The binder covered a patch on a bacterial polymerase nucleotidyl transferase domain-containing protein, made up of one face of a helix with an exposed tryptophan, the edge of a strand, and nearby loops. Acidic side chains and a tyrosine lay beside the helix, so the surface offered both charge and nonpolar area. Every structure and verdict here was computed, and none was backed by experiment.

Target sequence: MVDANVIELIKKYLNELKLNGIEISKAILFGSYARAEQHKNSDIDLLLISPLFDNGSNKYAGKIWQLTKVSNYKIEPIAVGEKRFKEDDVSPLLEIARIEGIEISFP

Starting binder: NAIIWAFILLLLRVLHRLLRRLQEARGEEDPEIERELERVLAVFDDDDDEDDIFRRFFRRARIVLERLRDADPDNPDVRRAIRDQDDFVRRHVN

The predicted pose of the binder on its target:
């Protein structure tokens, strides 16, 4: 279903995050690519889950967006704390990711 | 200031999307706009007061939008982003 090239691109991005000290616990592809409704110019919607994001800190926002350059800015990341991902049952975005999302396995 | 942060994160998506679309339409990167976008993102590296972070973010984001407008003057999405940012800043950021 998901194009292997898209999976490889996401894995490249996740590796760049790790090399820059931003280790992700779980990465979930959602949106048009998860629904197989993407077109050539569709963004790659990616949920990044990590305890690094748990305290509401926007400390990593700059680096997270800077590193999307490896995807020619196709990846659109959303950072969510591990605690929030587990406990927030009212966010429509998180519910969409849980229902339709595809977890990306990575080393 | 949760609403300001929500708008900032939304505007980051818009800026990246507009730059990507410009570069795809031209078939080449625009290093000047990329440098200005990097300056927007560097605002998050500062250990400044939150109000100063907001002011610096919106000032630098406006520069990126102006360069995008100059590069693609008939793009209604760029004009709308400028209008939405100016309205938001007026209402919420002093």
């Amino acid at each position: 279903m998901v194009d292997a090239n898209v999976i490889e691109l996401i894995k490249k991005y996740l590796n760049e995050l790790k090399l820059n000290g931003i280790e992700i616990s779980k990465a979930i592809l959602f949106g048009s690519y998860a629904r197989a409704e993407q077109h050539k110019n569709s963004d790659i919607d990616l949920l990044l889950i990590s305890p690094l994001f748990d305290n509401g800190s926007n400390k990593y926002a700059g680096k997270i967006w800077q590193l999307t350059k490896v995807s020619n800015y196709k990846i659109e990341p959303i950072a969510v704390g591990e605690k929030r991902f587990k406990e927030d049952d009212v966010s429509p975005l998180l519910e969409i990711a849980r229902i339709e999302g595809i977890e990306i396995s990575f080393p | 200031n949760a609403i300001i942060w929500a708008f900032i994160l939304l505007l980051l998506r818009v800026l990246h999307r507009l730059l990507r679309r410009l570069q795809e339409a031209r078939g080449e990167e625009d290093p000047e706009i990329e440098r200005e976008l990097e300056r927007v993102l560097a605002v998050f590296d500062d250990d400044d007061d939150e109000d100063d972070i907001f002011r610096r973010f919106f000032r630098r984001a406006r520069i990126v939008l102006e360069r995008l407008r100059d590069a693609d003057p008939d793009n209604p999405d760029v004009r709308r982003a400028i209008r939405d940012q100016d309205d938001f800043v007026r209402r919420h950021v002093n």

The binder's first helix laid Leu12, Arg13 and His16 against the target's Trp65, while Arg13, Arg17 and Arg20 formed salt bridges in the target's Asp43 and Glu76 region. From its second helix, Leu41 and Phe44 covered the target helix around Gly62. Each mutant was compared with the baseline, the best design up to that point. All changes refer to binder residues.

The first mutant, Asp47Asn/Val78Ile, altered a loop and the fourth helix, where neither original residue made steady contact with the target. It scored above the starting design and became the baseline. The new residues also stayed clear of the target, so the contacts did not explain the gain.

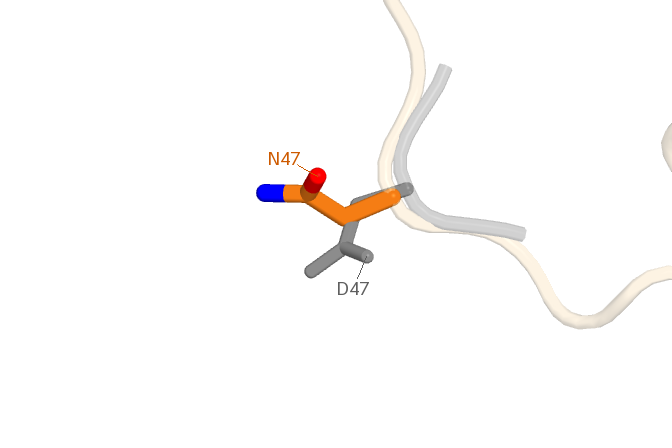
Asp47Asn, with no target residue near enough to draw; close-ups show old side chains in gray, new ones in orange and target residues in blue. The close-ups each come from a single predicted structure, whose polar contacts are dashed; a bond that most other predictions lack is treated as absent in the text.

Leu41Gln/Arg56Leu replaced a leucine resting on the target's Gly62, Trp65 and Gln66, along with a third-helix arginine outside the interface. The pair scored far below the baseline, and no reliable binding pose emerged. A polar amide probably suited the tryptophan and glycine surface poorly, although the two changes were not separated here.

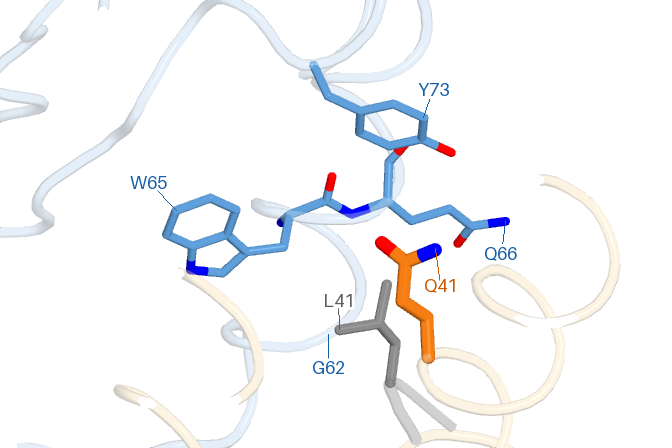
Leu41Gln beside the target's Gly62, Trp65, Gln66 and Tyr73.

Glu38Tyr changed a second-helix glutamate that lay against the target's Gln66 and hydrogen bonded to it. On its own, this change scored far below the baseline and left the binder's placement uncertain. Losing the carboxylate or fitting in a bulky ring could have been responsible.

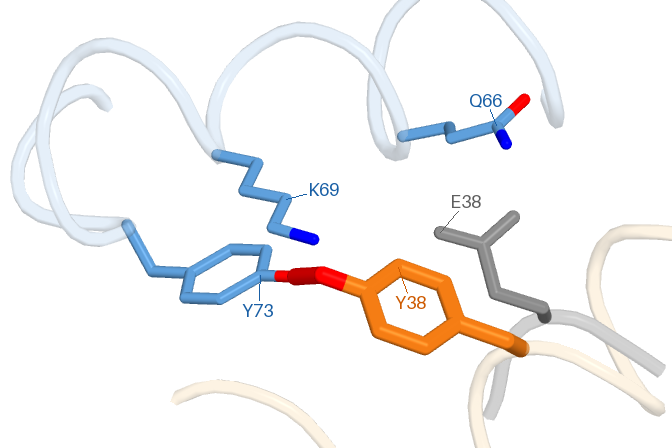
Glu38Tyr with the target's Gln66, Lys69 and Tyr73.

In Gln23Val/Phe44Asp, the original glutamine only grazed the target's Tyr73, while the phenylalanine covered the target's Gly62. This mutant scored far below the baseline, with no dependable pose. Glycine leaves a helix surface open for a ring to lie on, so a short, charged aspartate was the likelier culprit, though it was not tested alone.

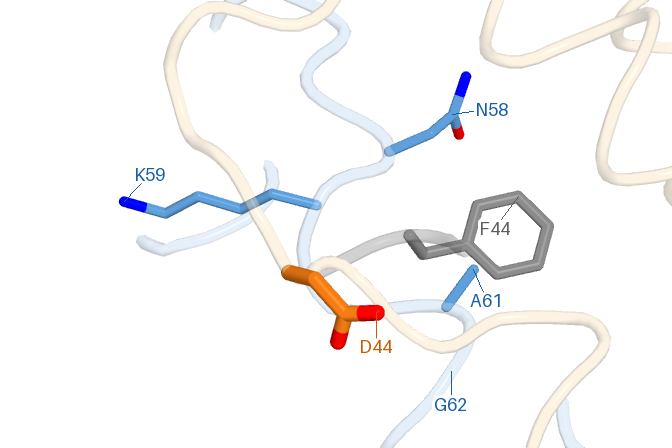
Phe44Asp overlaid on the baseline pose, near the target's Asn58, Lys59, Ala61 and Gly62.

Arg13Gln/Arg20Tyr exchanged two first-helix arginines. Arg13 had touched the target's Trp65 and Ile78 and paired with its Glu76. Arg20 had paired with the target's Asp43, hydrogen bonded to its Asn41 backbone and leaned on its Tyr73 and Lys74. The result scored far below the baseline and could not be placed with confidence. Neither replacement could form a salt bridge, which plausibly mattered beside these acidic residues.

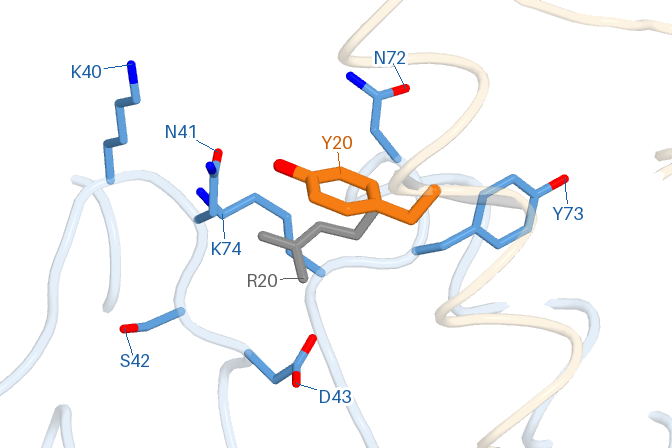
Arg20Tyr overlaid on the baseline pose, near the target's Asn41, Asp43, Tyr73 and Lys74.

Leu9Phe/Arg17Leu also lay in the first helix, where Leu9 brushed the target's Asn58 and Ala61, and Arg17 bridged the target's Asp43 and Glu76. It scored about level with the baseline and was not kept. Phe9 settled against Asn58, while Leu17 only skimmed Asp43. Either the Arg17 salt bridges were dispensable, or the added packing offset their loss.

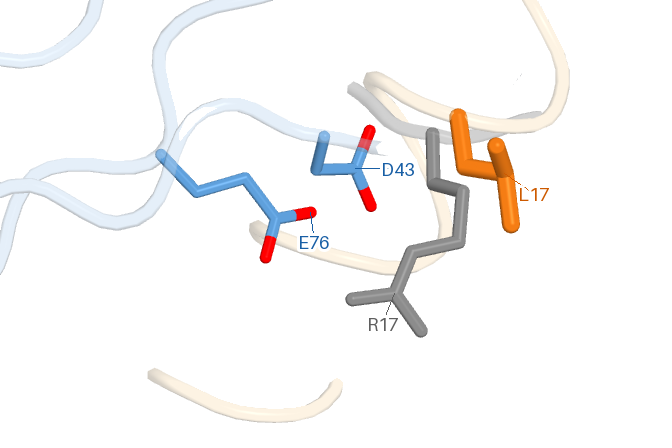
Arg17Leu with the target's Asp43 and Glu76.

Arg20Tyr was then made alone, replacing the arginine that reached the target's Asn41 backbone, Asp43, Tyr73 and Lys74. It scored far below the baseline, again without a trustworthy pose. This change was therefore enough for a large loss even with Arg13 intact. A rigid, neutral ring presumably could not match arginine's combination of reach, charge and hydrogen bonding.

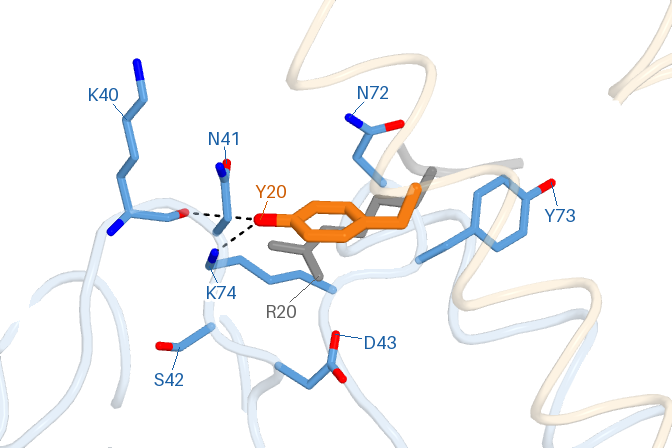
Arg20Tyr among the target's Asn41, Ser42, Asp43, Tyr73 and Lys74.

Gln85Leu altered a fourth-helix residue that had no lasting contact with the target. The mutant scored below the baseline. Leucine made no such contact either, leaving the drop unexplained by the interface.

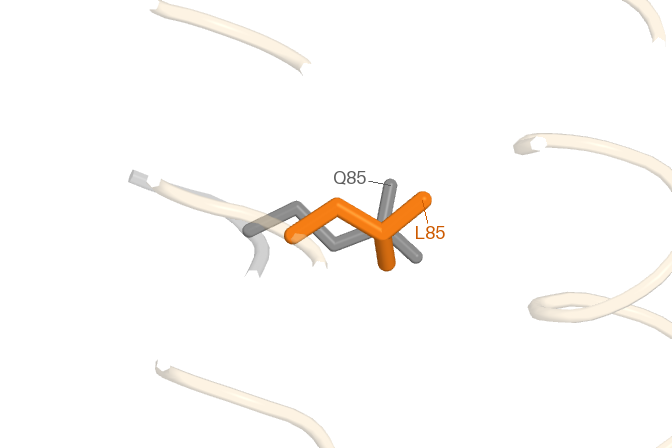
Gln85Leu, with no target residue in drawing range.

Leu41Phe/Arg55Asp combined a change at the leucine over the target's Gly62, Trp65 and Gln66 with a charge reversal in the third helix, away from the interface. Together they scored above the baseline, and both were carried forward. Phe41 covered the same target residues, Asp55 touched none, and the binder's His16 gained a hydrogen bond to the target's Thr68. A broad ring may have fitted the patch better, but the credit could not be assigned to either change.

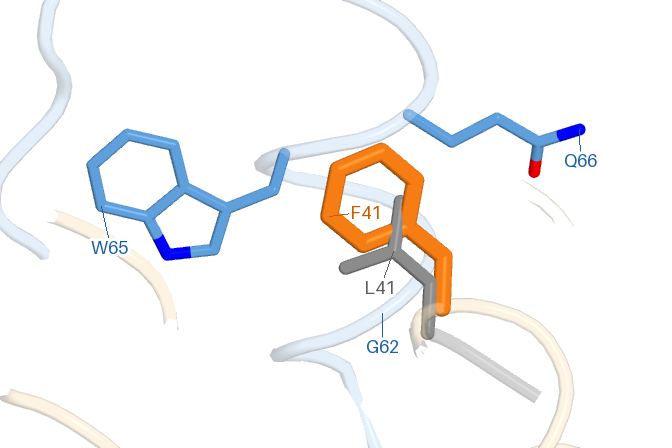
Leu41Phe against the target's Gly62, Trp65 and Gln66.

Phe41Gln changed only that ring, which sat on the target's Gly62, Trp65 and Gln66. This mutant scored far below the new baseline and yielded no convincing pose. With no second change involved, the result supported the inference that this patch needed a substantial nonpolar surface from the binder.

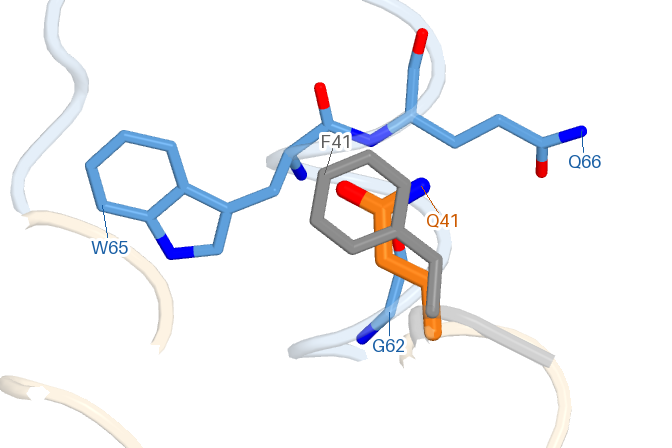
Phe41Gln overlaid on the baseline pose, near the target's Gly62, Trp65 and Gln66.

Arg13Lys/Arg20Asn returned to the arginines. Arg13 contacted the target's Trp65, Glu76 and Pro77 backbone, and Arg20 its Asn41 backbone, Asp43, Tyr73 and Lys74. The combination scored far below the baseline, and its pose was unresolved. Lysine kept the charge but lacked the flat guanidinium group, while asparagine was short and neutral. Since position 20 had already proved sensitive, this did not establish whether lysine could serve at position 13.

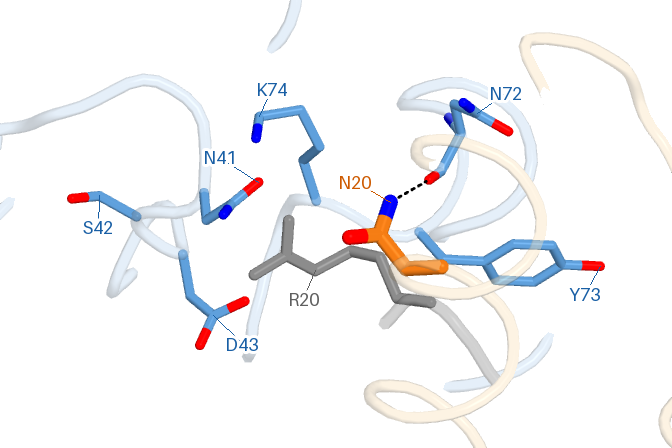
Arg20Asn near the target's Asn41, Asp43, Tyr73 and Lys74.

Phe41Tyr added a hydroxyl to the ring lying on the target's Gly62, Trp65 and Gln66. It scored above the baseline and took its place. Tyr41 kept those contacts. Elsewhere, the binder's Glu29 gained a salt bridge to the target's Lys69 and its Phe44 reached the target's Ala61, while its His16 lost the bond to Thr68. No hydrogen bond from the new hydroxyl was seen, so a small adjustment in fit may have explained the gain. The site evidently accepted a polar tip if the ring remained.

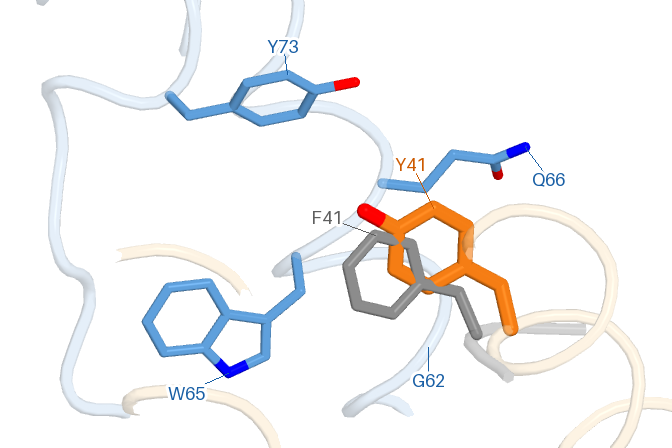
Phe41Tyr with the target's Gly62, Trp65, Gln66 and Tyr73.

Tyr41Gln/Arg56Leu replaced the tyrosine over the target's Gly62, Trp65 and Gln66, together with the noncontacting Arg56. It scored far below the baseline. The binder adopted a different pose in which neither new residue steadily touched the target, consistent with position 41 acting as an anchor.

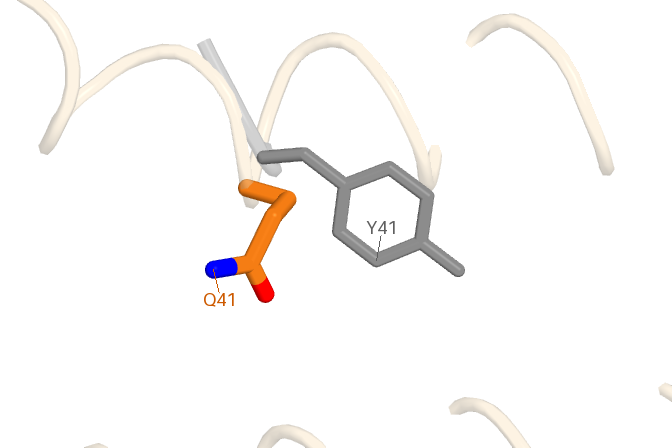
Tyr41Gln in superimposed designs, with no target residue close enough to draw.

Glu38Tyr was tried again, now with Tyr41 present and Glu38 still hydrogen bonded to the target's Gln66. The mutant scored far below the baseline. Tyr38 rested on Gln66 but hydrogen bonded to the target's Tyr73 instead. The binder's His16 and Glu34 also gained bonds to Tyr73, and its Leu19 lost contact with that ring. These new bonds apparently did not make up for the original arrangement.

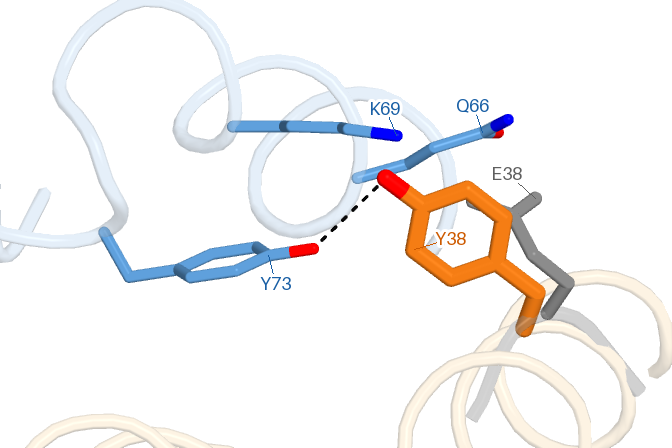
Glu38Tyr beside the target's Gln66, Lys69 and Tyr73.

Ile53Asp put a charge in the third helix, at a position without steady target contact. It scored far below the baseline. Asp53 stayed off the target, yet contacts shifted elsewhere: the binder's Arg13 lost its bond to the target's Pro77 backbone, while its His16 and Gln23 gained bonds to the target's Thr68 and Asn72. Aspartate may have disturbed the packing of the binder's own helices.

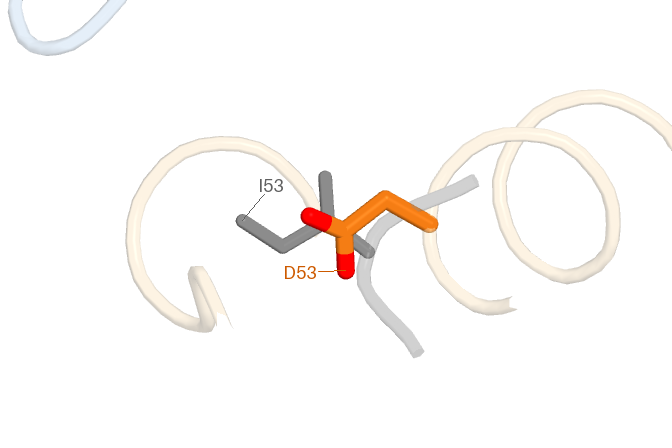
Ile53Asp, with no target residue nearby to draw.

Leu15Ile/Tyr41Gln changed a first-helix leucine that did not engage the target and the tyrosine covering the target's Gly62, Trp65 and Gln66. This pairing scored far below the baseline and gave no secure pose. Glutamine at position 41 could account for that, so the effect of Ile15 remained unknown.

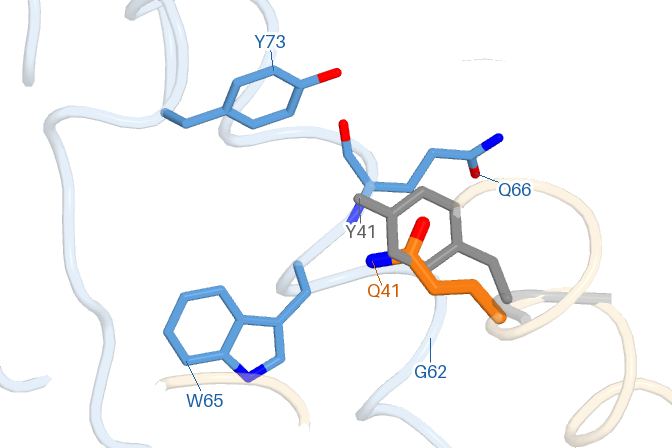
Tyr41Gln overlaid on the baseline pose, beside the target's Gly62, Trp65, Gln66 and Tyr73.

Tyr41Gln/Glu50Asp exchanged the same interface tyrosine and shortened a third-helix glutamate that lay clear of the target. Here too the mutant scored far below the baseline, with its placement in doubt. Loss of the ring beside the target's Trp65 was again the probable cause.

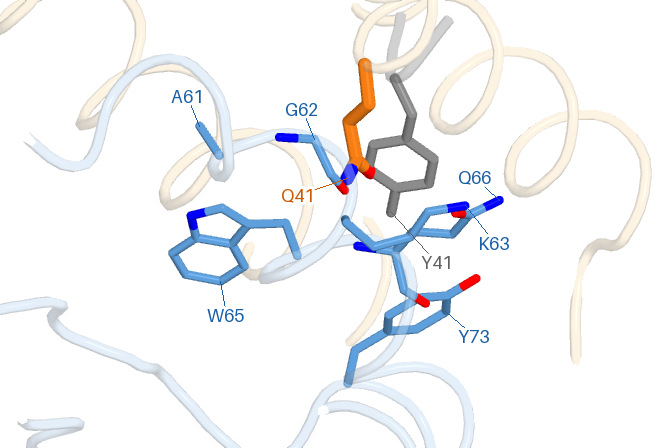
Tyr41Gln overlaid on the baseline pose, near the target's Ala61, Gly62, Trp65 and Gln66.

Glu50Asp alone shortened that noncontacting side chain while preserving its charge. It scored below the baseline, though less severely than the double mutant. Asp50 made no steady target contact, but the binder's Glu29 lost its salt bridge to the target's Lys69. Aspartate favors helices less than glutamate does, so the effect may have been indirect.

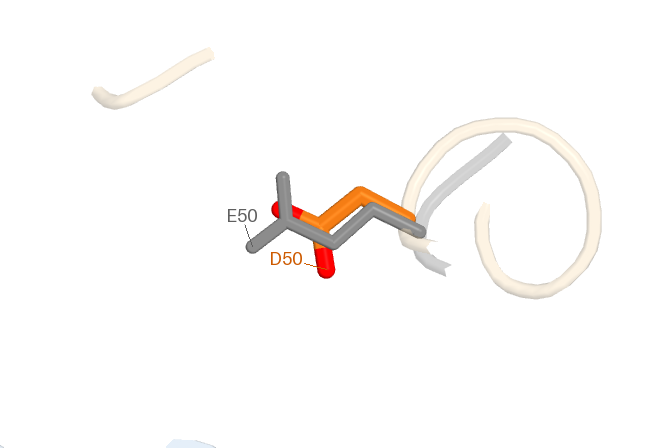
Glu50Asp, with no target residue close enough to show.

Glu38Tyr/Tyr41Gln replaced both the glutamate bonded to the target's Gln66 and the tyrosine over the target's Gly62, Trp65 and Gln66. The mutant scored far below the baseline, and no credible pose was found. A ring at position 38 apparently could not stand in for one at position 41.

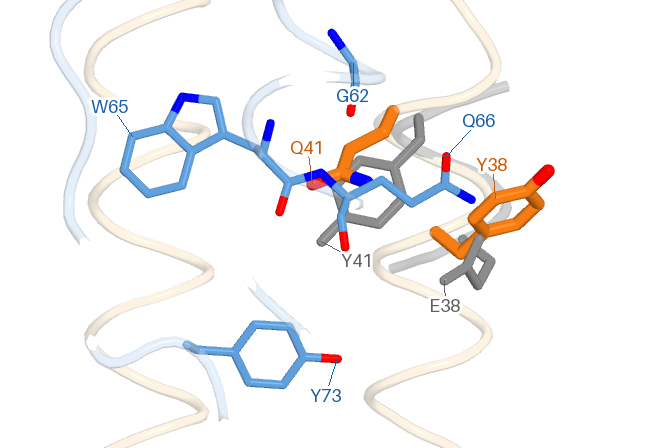
Tyr41Gln and Glu38Tyr overlaid on the baseline pose, with the target's Gly62, Trp65, Gln66 and Tyr73.

The best design overall carried Leu41Tyr/Asp47Asn/Arg55Asp/Val78Ile. It scored far above the starting binder, and its interface was predicted with confidence.

Final binder: NAIIWAFILLLLRVLHRLLRRLQEARGEEDPEIERELERVYAVFDDNDDEDDIFDRFFRRARIVLERLRDADPDNPDIRRAIRDQDDFVRRHVN

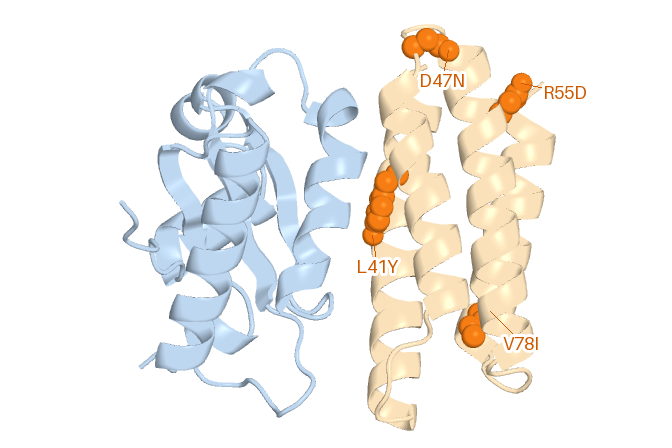
The final complex, with the target in pale blue, the binder in pale orange and side chains that differ from the start as orange spheres.

For this target, the predictions favored a large, mostly nonpolar side chain at binder position 41, over the target's Gly62, Trp65 and Gln66. Tyrosine did best, and every mutant with glutamine there fell far short. They also favored arginine at position 20, reaching the target's Asp43 and nearby backbone, and glutamate over tyrosine at position 38, facing the target's Gln66. The binder's Arg13, paired with the target's Glu76, and its Phe44, over the target's Gly62, looked worth keeping, although neither was changed alone. Its Leu12 and His16 flanked the target's Trp65 but went untested, while Arg17 seemed replaceable, at least alongside Phe9. Away from the interface, the predictions argued against aspartate at binder positions 50 and 53 and leucine at position 85, so a lack of target contact did not make a position safe to change.